Biochemist: The target is a thioredoxin-like protein from Bacteroidota, possibly just one domain of it.

Target sequence: MYMLNRRSTMTYLYSLLIFLFSFNITDQASDAIEQITMEQLQAKTIHPENDTLYIVNFWATWCGPCVAELPYFELAAKENADQKVKILLISLDFISEKAKVEAFIKKKNILNQVYLFNAGDPNKWINQIDTSWDGAIPATVFYKAGKKVFFHEGDLTQTELNEKIKTFKN

Starting minibinder: MKYFAYKIKKDDDDFYGFKTEEMSKEEVDEIYEQLYDDNNEEELMNFFVVAKDDDGTLYLYMAQIRIGVFDTEEDLKKFAKSIL

Computed backbone of the complex, before any changes:
């Protein structure tokens, strides 16, 4: 029965350490919030070429009603895991508070895609989302086949959200 | 609708500690446009607008986002302190 030589054992140990270190770096990098402009949001949600339902929710960490409804969007993503429904959570927290938003997402176990909104003065982009929007959050908009199909200013109950998703996903 | 601007530093415990002048909507919008153009987030965080309608309903804005609706100044102040 031959003992493993030191050279082979050392080689496996170095390979294992490199693998673990690389894995940890990759996991840490995947937690960073991306910033998104208005143009980038449109590019992610306006798709005339497919029938995916895109759900955009505008929220902030300081918005109590926003935070209270976030679990409804998490459950909706799980129930619609067939990938015909995509949920984007757009944070209106200030850009300088990126780390605060990242910590919040981790603490609340938010698994939906979150973006930090870098669109400048809301007075210039609110009407591009919906002309009826008075600037209050939470606010939710649905896009399907490149068209806005639903807009709601204010919180949604879990039942209301699920009914709207059922209506527009098909 | 009448607009009243408040400017409060982060470490100020009194949200209404400053006298405010009534402003037009256009004046408020011009101030916010400049603050966003300058990327002045510290000033945006300290600049609040209260809009009052003819019925006396109060609308609280931070950075051009409506963050609350109140029947009384006391309720508005309580809410504003809870998020500072």
């Amino acid at each position: 029965m031959y003992m493993l030589n030191r050279r082979s054992t050392m080689t496996y140990l170095y390979s294992l350490l490199i693998f673990l270190f690389s894995f940890n770096i990759t996991d840490q990098a995947s937690d960073a919030i991306e910033q998104i402009t208005m143009e980038q949001l449109q590019a992610k949600t306006i798709h005339p070429e497919n029938d995916t339902l895109y759900i955009v929710n505008f929220w902030a960490t300081w918005c109590g009603p926003c935070v209270a409804e976030l679990p409804y969007f998490e459950l909706a993503a799980k129930e619609n895991a067939d990938q015909k429904v995509k949920i984007l959570l757009i944070s209106l927290d200030f850009i300088s508070e990126k780390a605060k938003v990242e910590a919040f997402i981790k603490k609340k176990n938010i698994l939906n895609q979150v973006y930090l909104f870098n669109a400048g003065d809301p007075n210039k982009w609110i009407n591009q989302i919906d002309t009826s929007w008075d600037g209050a959050i939470p606010a939710t908009v649905f896009y399907k086949a490149g068209k806005k199909v639903f807009f709601h200013e204010g919180d949604l109950t879990q039942t209301e959200l699920n009914e709207k998703i059922k209506t527009f996903k098909n | 609708m009448k607009y009243f601007a408040y400017k409060i530093k982060k470490d100020d415990d009194d949200f209404y500690g400053f006298k405010t002048e009534e402003m037009s909507k256009e004046e408020v919008d011009e101030i916010y446009e400049q603050l966003y153009d300058d990327n002045n987030e510290e000033e945006l965080m300290n600049f609040f607008v209260v809009a009052k309608d003819d019925d006396g309903t109060l609308y609280l804005y931070m950075a051009q986002i409506r963050i609350g609706v109140f029947d009384t100044e006391e309720d508005l102040k309580k809410f504003a302190k809870s998020i500072l």

Structural biologist: All the structures and outcomes here come from computation, and none from measurement.

Biochemist: Would R66I be expected to hurt the binder's grip on the target?

Structural biologist: Yes, it is predicted to weaken binding greatly. The binder's Arg66, on strand 4, forms a salt bridge with target Asp134, rests against Ala136 and hydrogen-bonds to Gly135, backbone to backbone. The variant has no reliable placement. Isoleucine keeps the backbone groups, but its short, branched, uncharged side chain may suit this loop poorly.

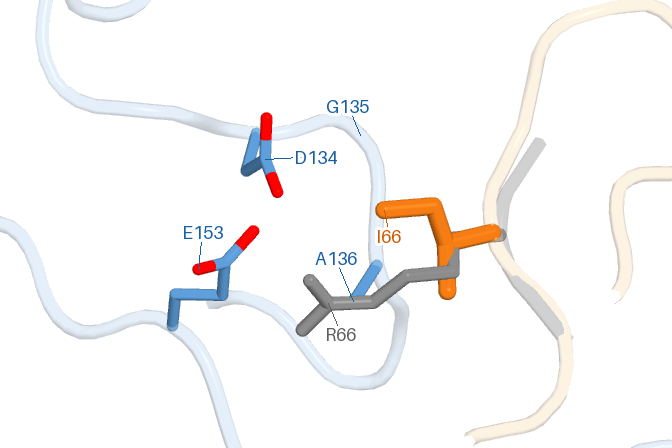
R66I laid onto the earlier pose near target Asp134, Gly135 and Ala136, with the old side chain gray, the new one orange and target residues blue. Dashes in these pictures mark polar contacts in a single prediction; the discussion ignores those that don't recur across predictions.

Biochemist: Should Q64N bind worse than the current lead?

Structural biologist: No, it is predicted to bind about the same. The binder's loop residue Gln64 lies against target Pro122. Asparagine keeps that contact and adds a hydrogen bond to Asp121, while the binder's Arg66 loses its salt bridge. The changes may offset each other, and that bridge appears dispensable here. The starting design remains the lead.

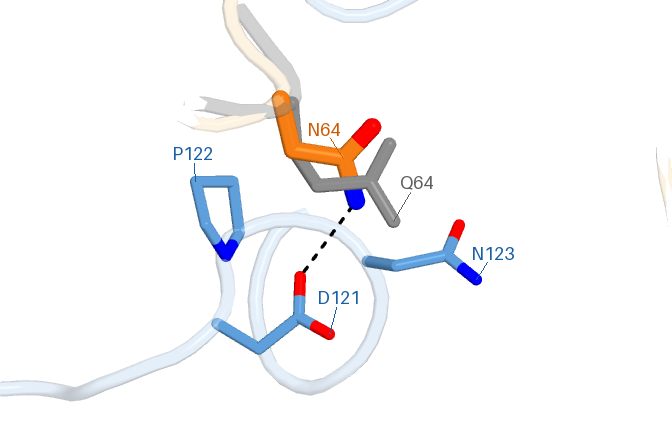
Q64N beside target Asp121, Pro122 and Asn123.

Biochemist: How do E33A, Y36N and A63W together change predicted binding?

Structural biologist: They erode it severely. On binder helix 1, Glu33 forms a salt bridge with target Lys124, and Tyr36 covers Gly120, Asp121 and Pro122. The binder's loop residue Ala63 touches target Phe94. This candidate removes a charge and a ring and adds bulk in the loop. No dependable pose emerges, and the blame can't be divided.

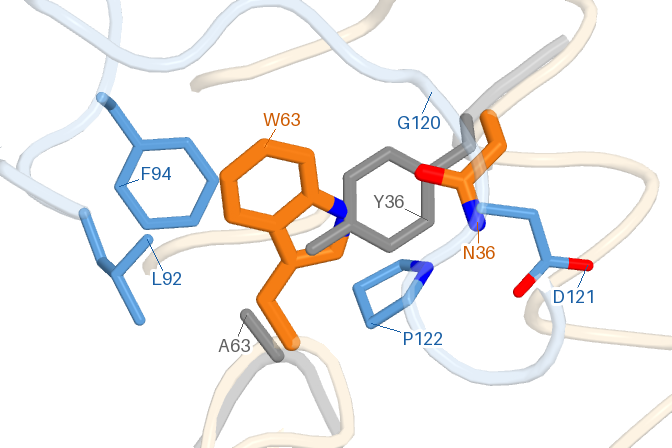
Y36N and A63W near target Phe94, Gly120, Asp121 and Pro122.

Biochemist: Is the computed effect of Q64L on affinity positive, negative or null?

Structural biologist: Negative. Leucine might seem a natural partner for target Pro122, which the binder's Gln64 touches, yet the variant's position is uncertain. Since asparagine is tolerated, I infer that this loop position prefers a polar amide, perhaps because target Asp121 is so close.

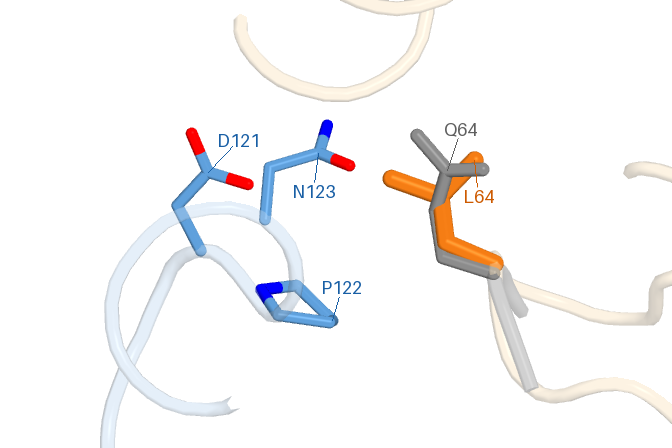
Q64L beside target Asp121, Pro122 and Asn123.

Biochemist: Would E33S, M62Y and I67P together loosen the modelled grip?

Structural biologist: Yes, they weaken it. In the lead, binder Glu33 pairs with target Lys124, while Met62 on strand 3 and Ile67 on strand 4 both touch the target's Trp62. The variant sits differently, with no persistent contact from any of the new residues. Proline could distort the strand and serine gives up the salt bridge, but no mutation is tested alone here.

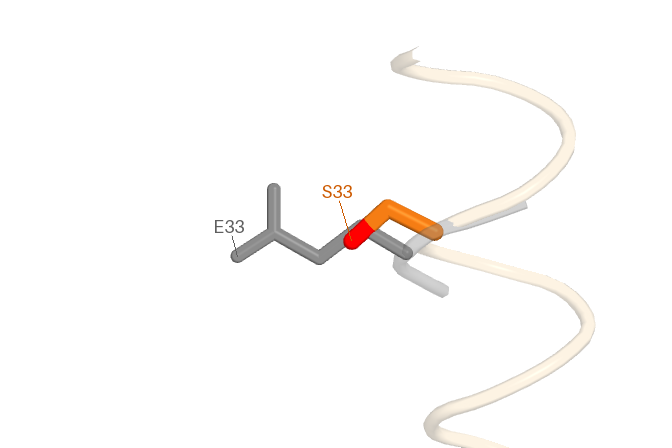
E33S with the old binder laid onto the new pose, and no target residue close enough to draw.

Biochemist: Should the candidate with A63F, I65V and I67L fall below the current lead?

Structural biologist: Yes, far below it in predicted binding. The binder's Ile65, on strand 4, nestles among target Leu92, Pro122 and Ile137, while its Ala63 meets Phe94 and its Ile67 meets Trp62. The replacements are all hydrophobic, yet no convincing complex forms. That suggests shape matters, though it doesn't say at which position.

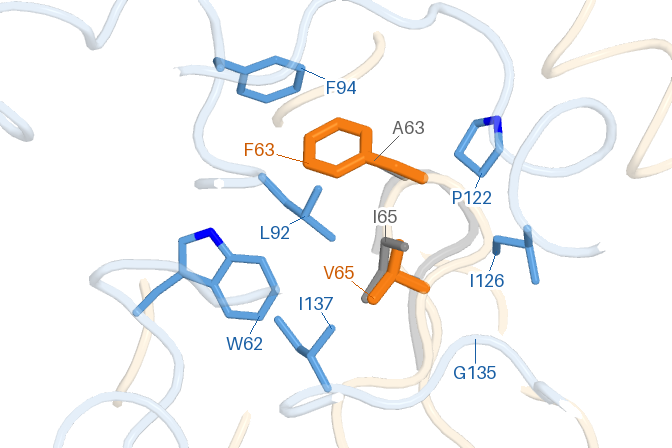
I65V and A63F near target Trp62, Leu92, Phe94, Pro122 and Ile137.

Biochemist: What do Y36E, L44M and A63K do to binding?

Structural biologist: They are predicted to reduce it. The lead's Tyr36 lies over target Gly120 to Pro122, and both Leu44, on helix 2, and Ala63 touch target Phe94. The binder now adopts another pose, where all three positions lack stable contacts. Glutamate near target Asp121 and lysine near an aromatic ring are both plausible culprits.

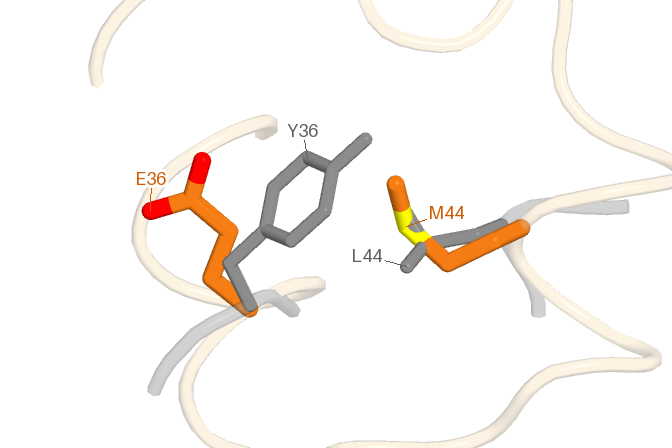
Y36E and L44M with the old binder laid onto the new pose, and no target residue within drawing range.

Biochemist: Taking D29S, I65A and R66N together, is the expected effect positive, negative or null?

Structural biologist: Strongly negative. The binder's Asp29, on helix 1, hydrogen-bonds to target Asn123. Its Ile65 fills the hydrophobic patch, and its Arg66 reaches target Asp134. All three side chains shrink, and the binder can't be placed with confidence. Lost packing at 65 is a reasonable suspicion, but the other mutations could contribute.

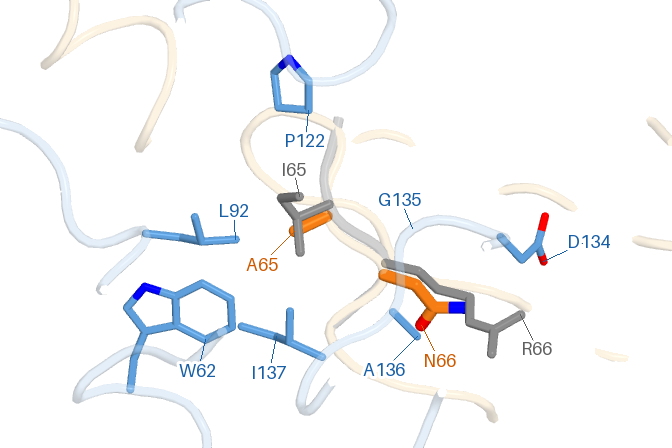
I65A and R66N laid onto the earlier pose near target Leu92, Pro122, Asp134 and Ile137.

Biochemist: Would I65T hurt the binder's hold?

Structural biologist: Yes, the predicted loss is large, and no trustworthy pose remains. Threonine is branched like isoleucine, but smaller and with a hydroxyl. Target Leu92, Pro122 and Ile137 offer that group little, so the binder probably needs a full-sized nonpolar side chain here. That fits the earlier valine and alanine combinations too.

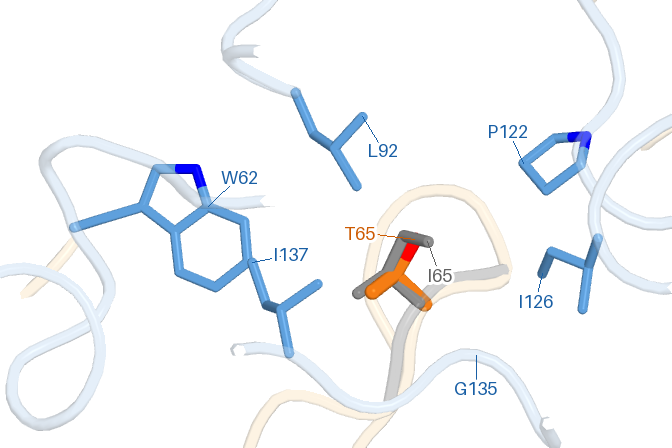
I65T among target Trp62, Leu92, Pro122 and Ile137.

Biochemist: Should Y36R bind less well than the current lead?

Structural biologist: Yes, much less well in the prediction. The binder's Tyr36 lies against target Gly120, Asp121 and Pro122. Arginine could in principle pair with the aspartate, but the variant finds no well-defined position. A complementary charge apparently doesn't make up for the ring.

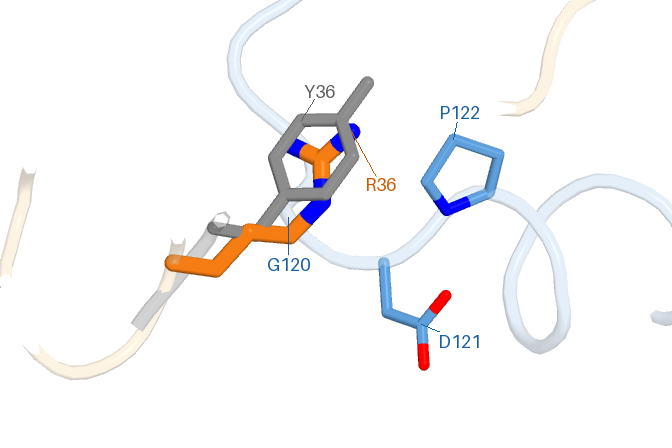
Y36R beside target Gly120, Asp121 and Pro122.

Biochemist: How does Y36M change the computed binding?

Structural biologist: It lowers it sharply, again leaving the placement uncertain. Methionine offers a flexible hydrophobic chain where the binder's tyrosine offers a flat face. Glycine and proline often pack well against aromatic rings, so I suspect this target stretch favors that shape. No other aromatic is tested, so the hydroxyl's role stays open.

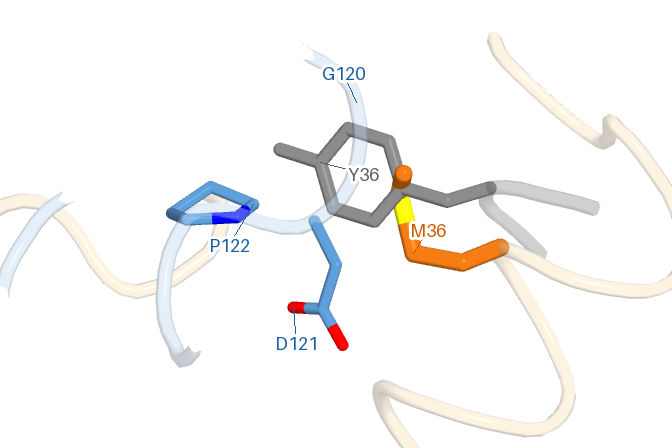
Y36M beside target Gly120, Asp121 and Pro122.

Biochemist: Is E41N positive, negative or null for predicted affinity?

Structural biologist: Negative, by a wide margin. The binder's Glu41, on helix 2, touches target Phe94 and Ile95 and hydrogen-bonds to the backbone of Ile95 and Ser96, as well as to the serine side chain. The variant has no credible pose. Asparagine is shorter and neutral, so it probably can't reproduce the carboxylate's hold on that loop.

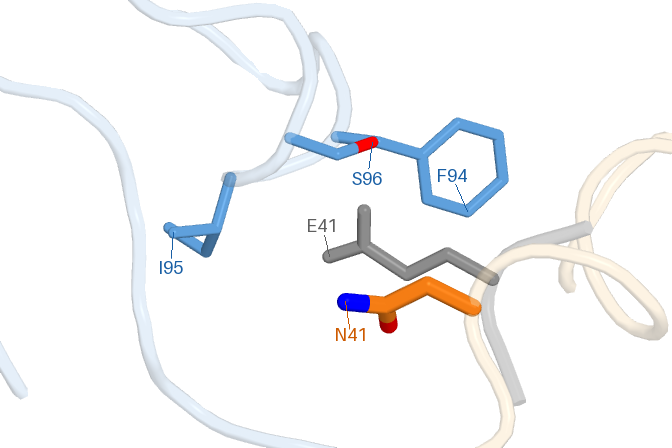
E41N beside target Phe94, Ile95 and Ser96.

Biochemist: Would D29L weaken the grip?

Structural biologist: Yes, weaker binding is predicted. The binder's Asp29 hydrogen-bonds to target Asn123, whereas leucine only leans on it. Elsewhere, binder Gln64 gains a hydrogen bond to target Asp121 and binder Ile65 reaches target Trp125, but binder Glu33 stops packing against target Lys124. The gains seem not to repay the losses along helix 1.

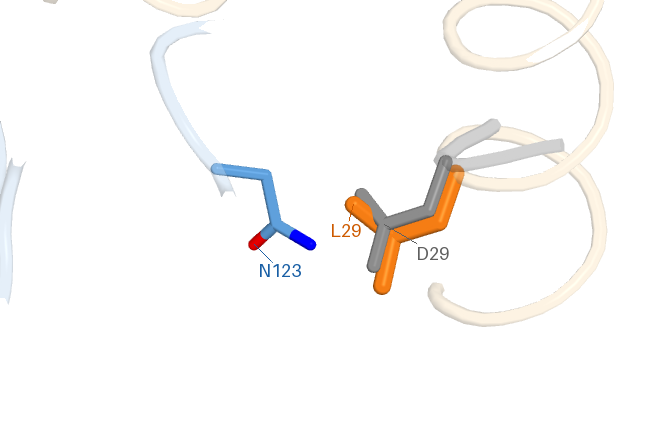
D29L beside target Asn123.

Biochemist: Should M62Y alone bind worse than the current lead?

Structural biologist: No, it is predicted to bind better. The binder's Met62 touches only the target's Trp62, while tyrosine reaches both Trp62 and Phe94. A broad ring linking two aromatic residues plausibly explains the gain. The earlier setback with this mutation therefore probably comes from E33S, I67P or the combination. This candidate becomes the current lead.

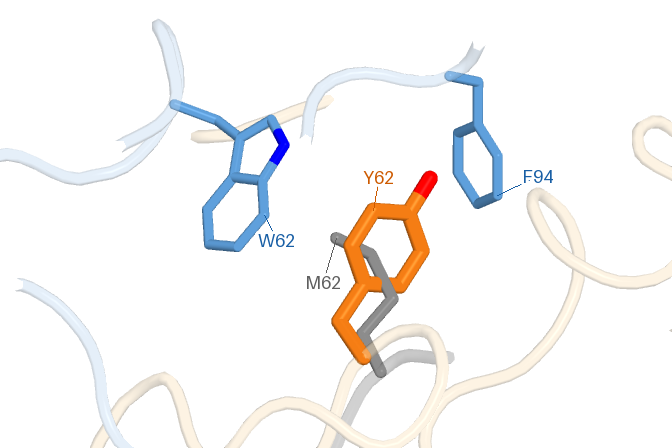
Binder mutation M62Y beside target Trp62 and Phe94.

Biochemist: What do D29N, Q64L and I67P together do to binding?

Structural biologist: They are predicted to cut it heavily. In the lead, binder Asp29, Gln64 and Ile67 meet target Asn123, Pro122 and Trp62, respectively. The variant can't be positioned reliably. Q64L is already unfavorable alone in the starting design, and proline removes a backbone hydrogen-bond donor from strand 4, but their shares here are unknown.

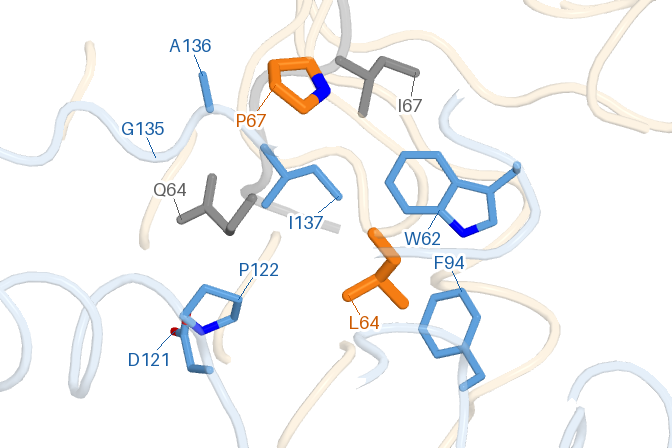
Q64L and I67P laid onto the earlier pose near target Trp62, Asp121 and Pro122.

Biochemist: Is the modelled effect of M45L, A63G and I67A positive, negative or null?

Structural biologist: Positive. On binder helix 2, Leu45 touches target Phe94 and Glu97, as methionine does in the previous lead. Binder Gly63 only grazes target Phe94 and Pro122, where alanine packs against Phe94, and binder Ala67 keeps isoleucine's contact with target Trp62. The contacts don't explain the gain. Smaller side chains may ease the fit, but no single mutation earns the credit. All three carry forward, with M62Y, in the new lead.

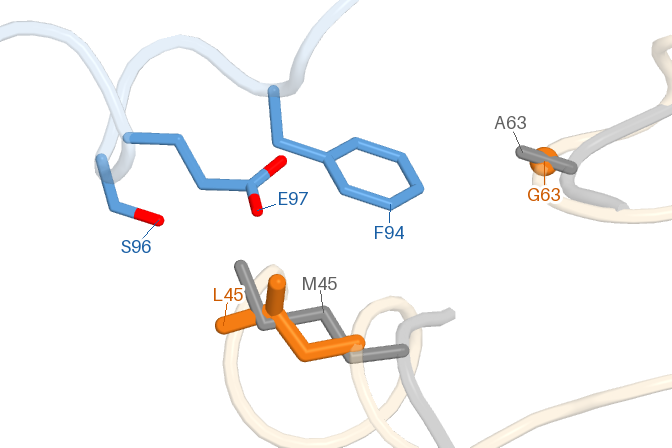
M45L and A63G near target Phe94, Ser96 and Glu97.

Biochemist: Would A67L hurt that lead's grip?

Structural biologist: Yes, it is expected to weaken binding greatly. The binder's Ala67 sits against target Trp62, and with leucine the pose becomes uncertain. Isoleucine is just as large and is accommodated in earlier leads, so size alone is an incomplete explanation. Leucine's branching may fit badly here, at least in this background.

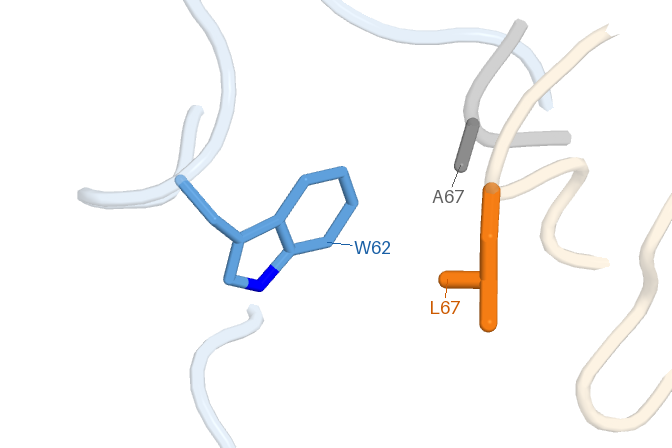
A67L beside target Trp62.

Biochemist: Which design comes out best overall?

Structural biologist: The one carrying M45L, M62Y, A63G and I67A. Its predicted binding is far better than the starting design's, and its interface is modelled with confidence.

Final sequence: MKYFAYKIKKDDDDFYGFKTEEMSKEEVDEIYEQLYDDNNEEELLNFFVVAKDDDGTLYLYYGQIRAGVFDTEEDLKKFAKSIL

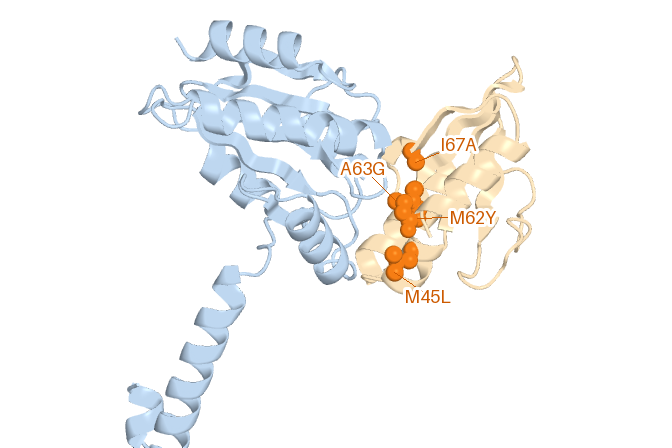
The final complex, with the target pale blue, the binder pale orange and side chains that differ from the start as orange spheres.

Biochemist: What does this target want from a binder?

Structural biologist: The predictions favor well-shaped hydrophobic cover for the target's Trp62, Phe94 and Pro122. On the binder, that means tyrosine at 62 spanning Trp62 and Phe94, tyrosine at 36 over Gly120 to Pro122, and isoleucine at 65 against Trp62, Leu92, Pro122 and Ile137. Binder Leu44 and Leu45 add packing on target Phe94, and binder Ile83 on target Trp62. Glycine at 63 and alanine at 67 suit the best design, though their individual benefits are unproven.

Around that core, the predictions favor polar binder residues: Glu41 holding the target's Ile95 and Ser96, Asp29 bonding to Asn123, and glutamine or asparagine at 64. Binder Glu33 pairs with target Lys124 but is never changed alone. Arginine is preferred over isoleucine at 66, although in the final model it keeps only its backbone bond to target Gly135 and its packing on Ala136, without the salt bridge.

The single mutations argue against arginine or methionine at binder position 36, asparagine at 41, threonine at 65, and leucine at 29, 64 or 67. Large residues at 63 and proline at 67 also look unfavorable, but that evidence comes only from combinations.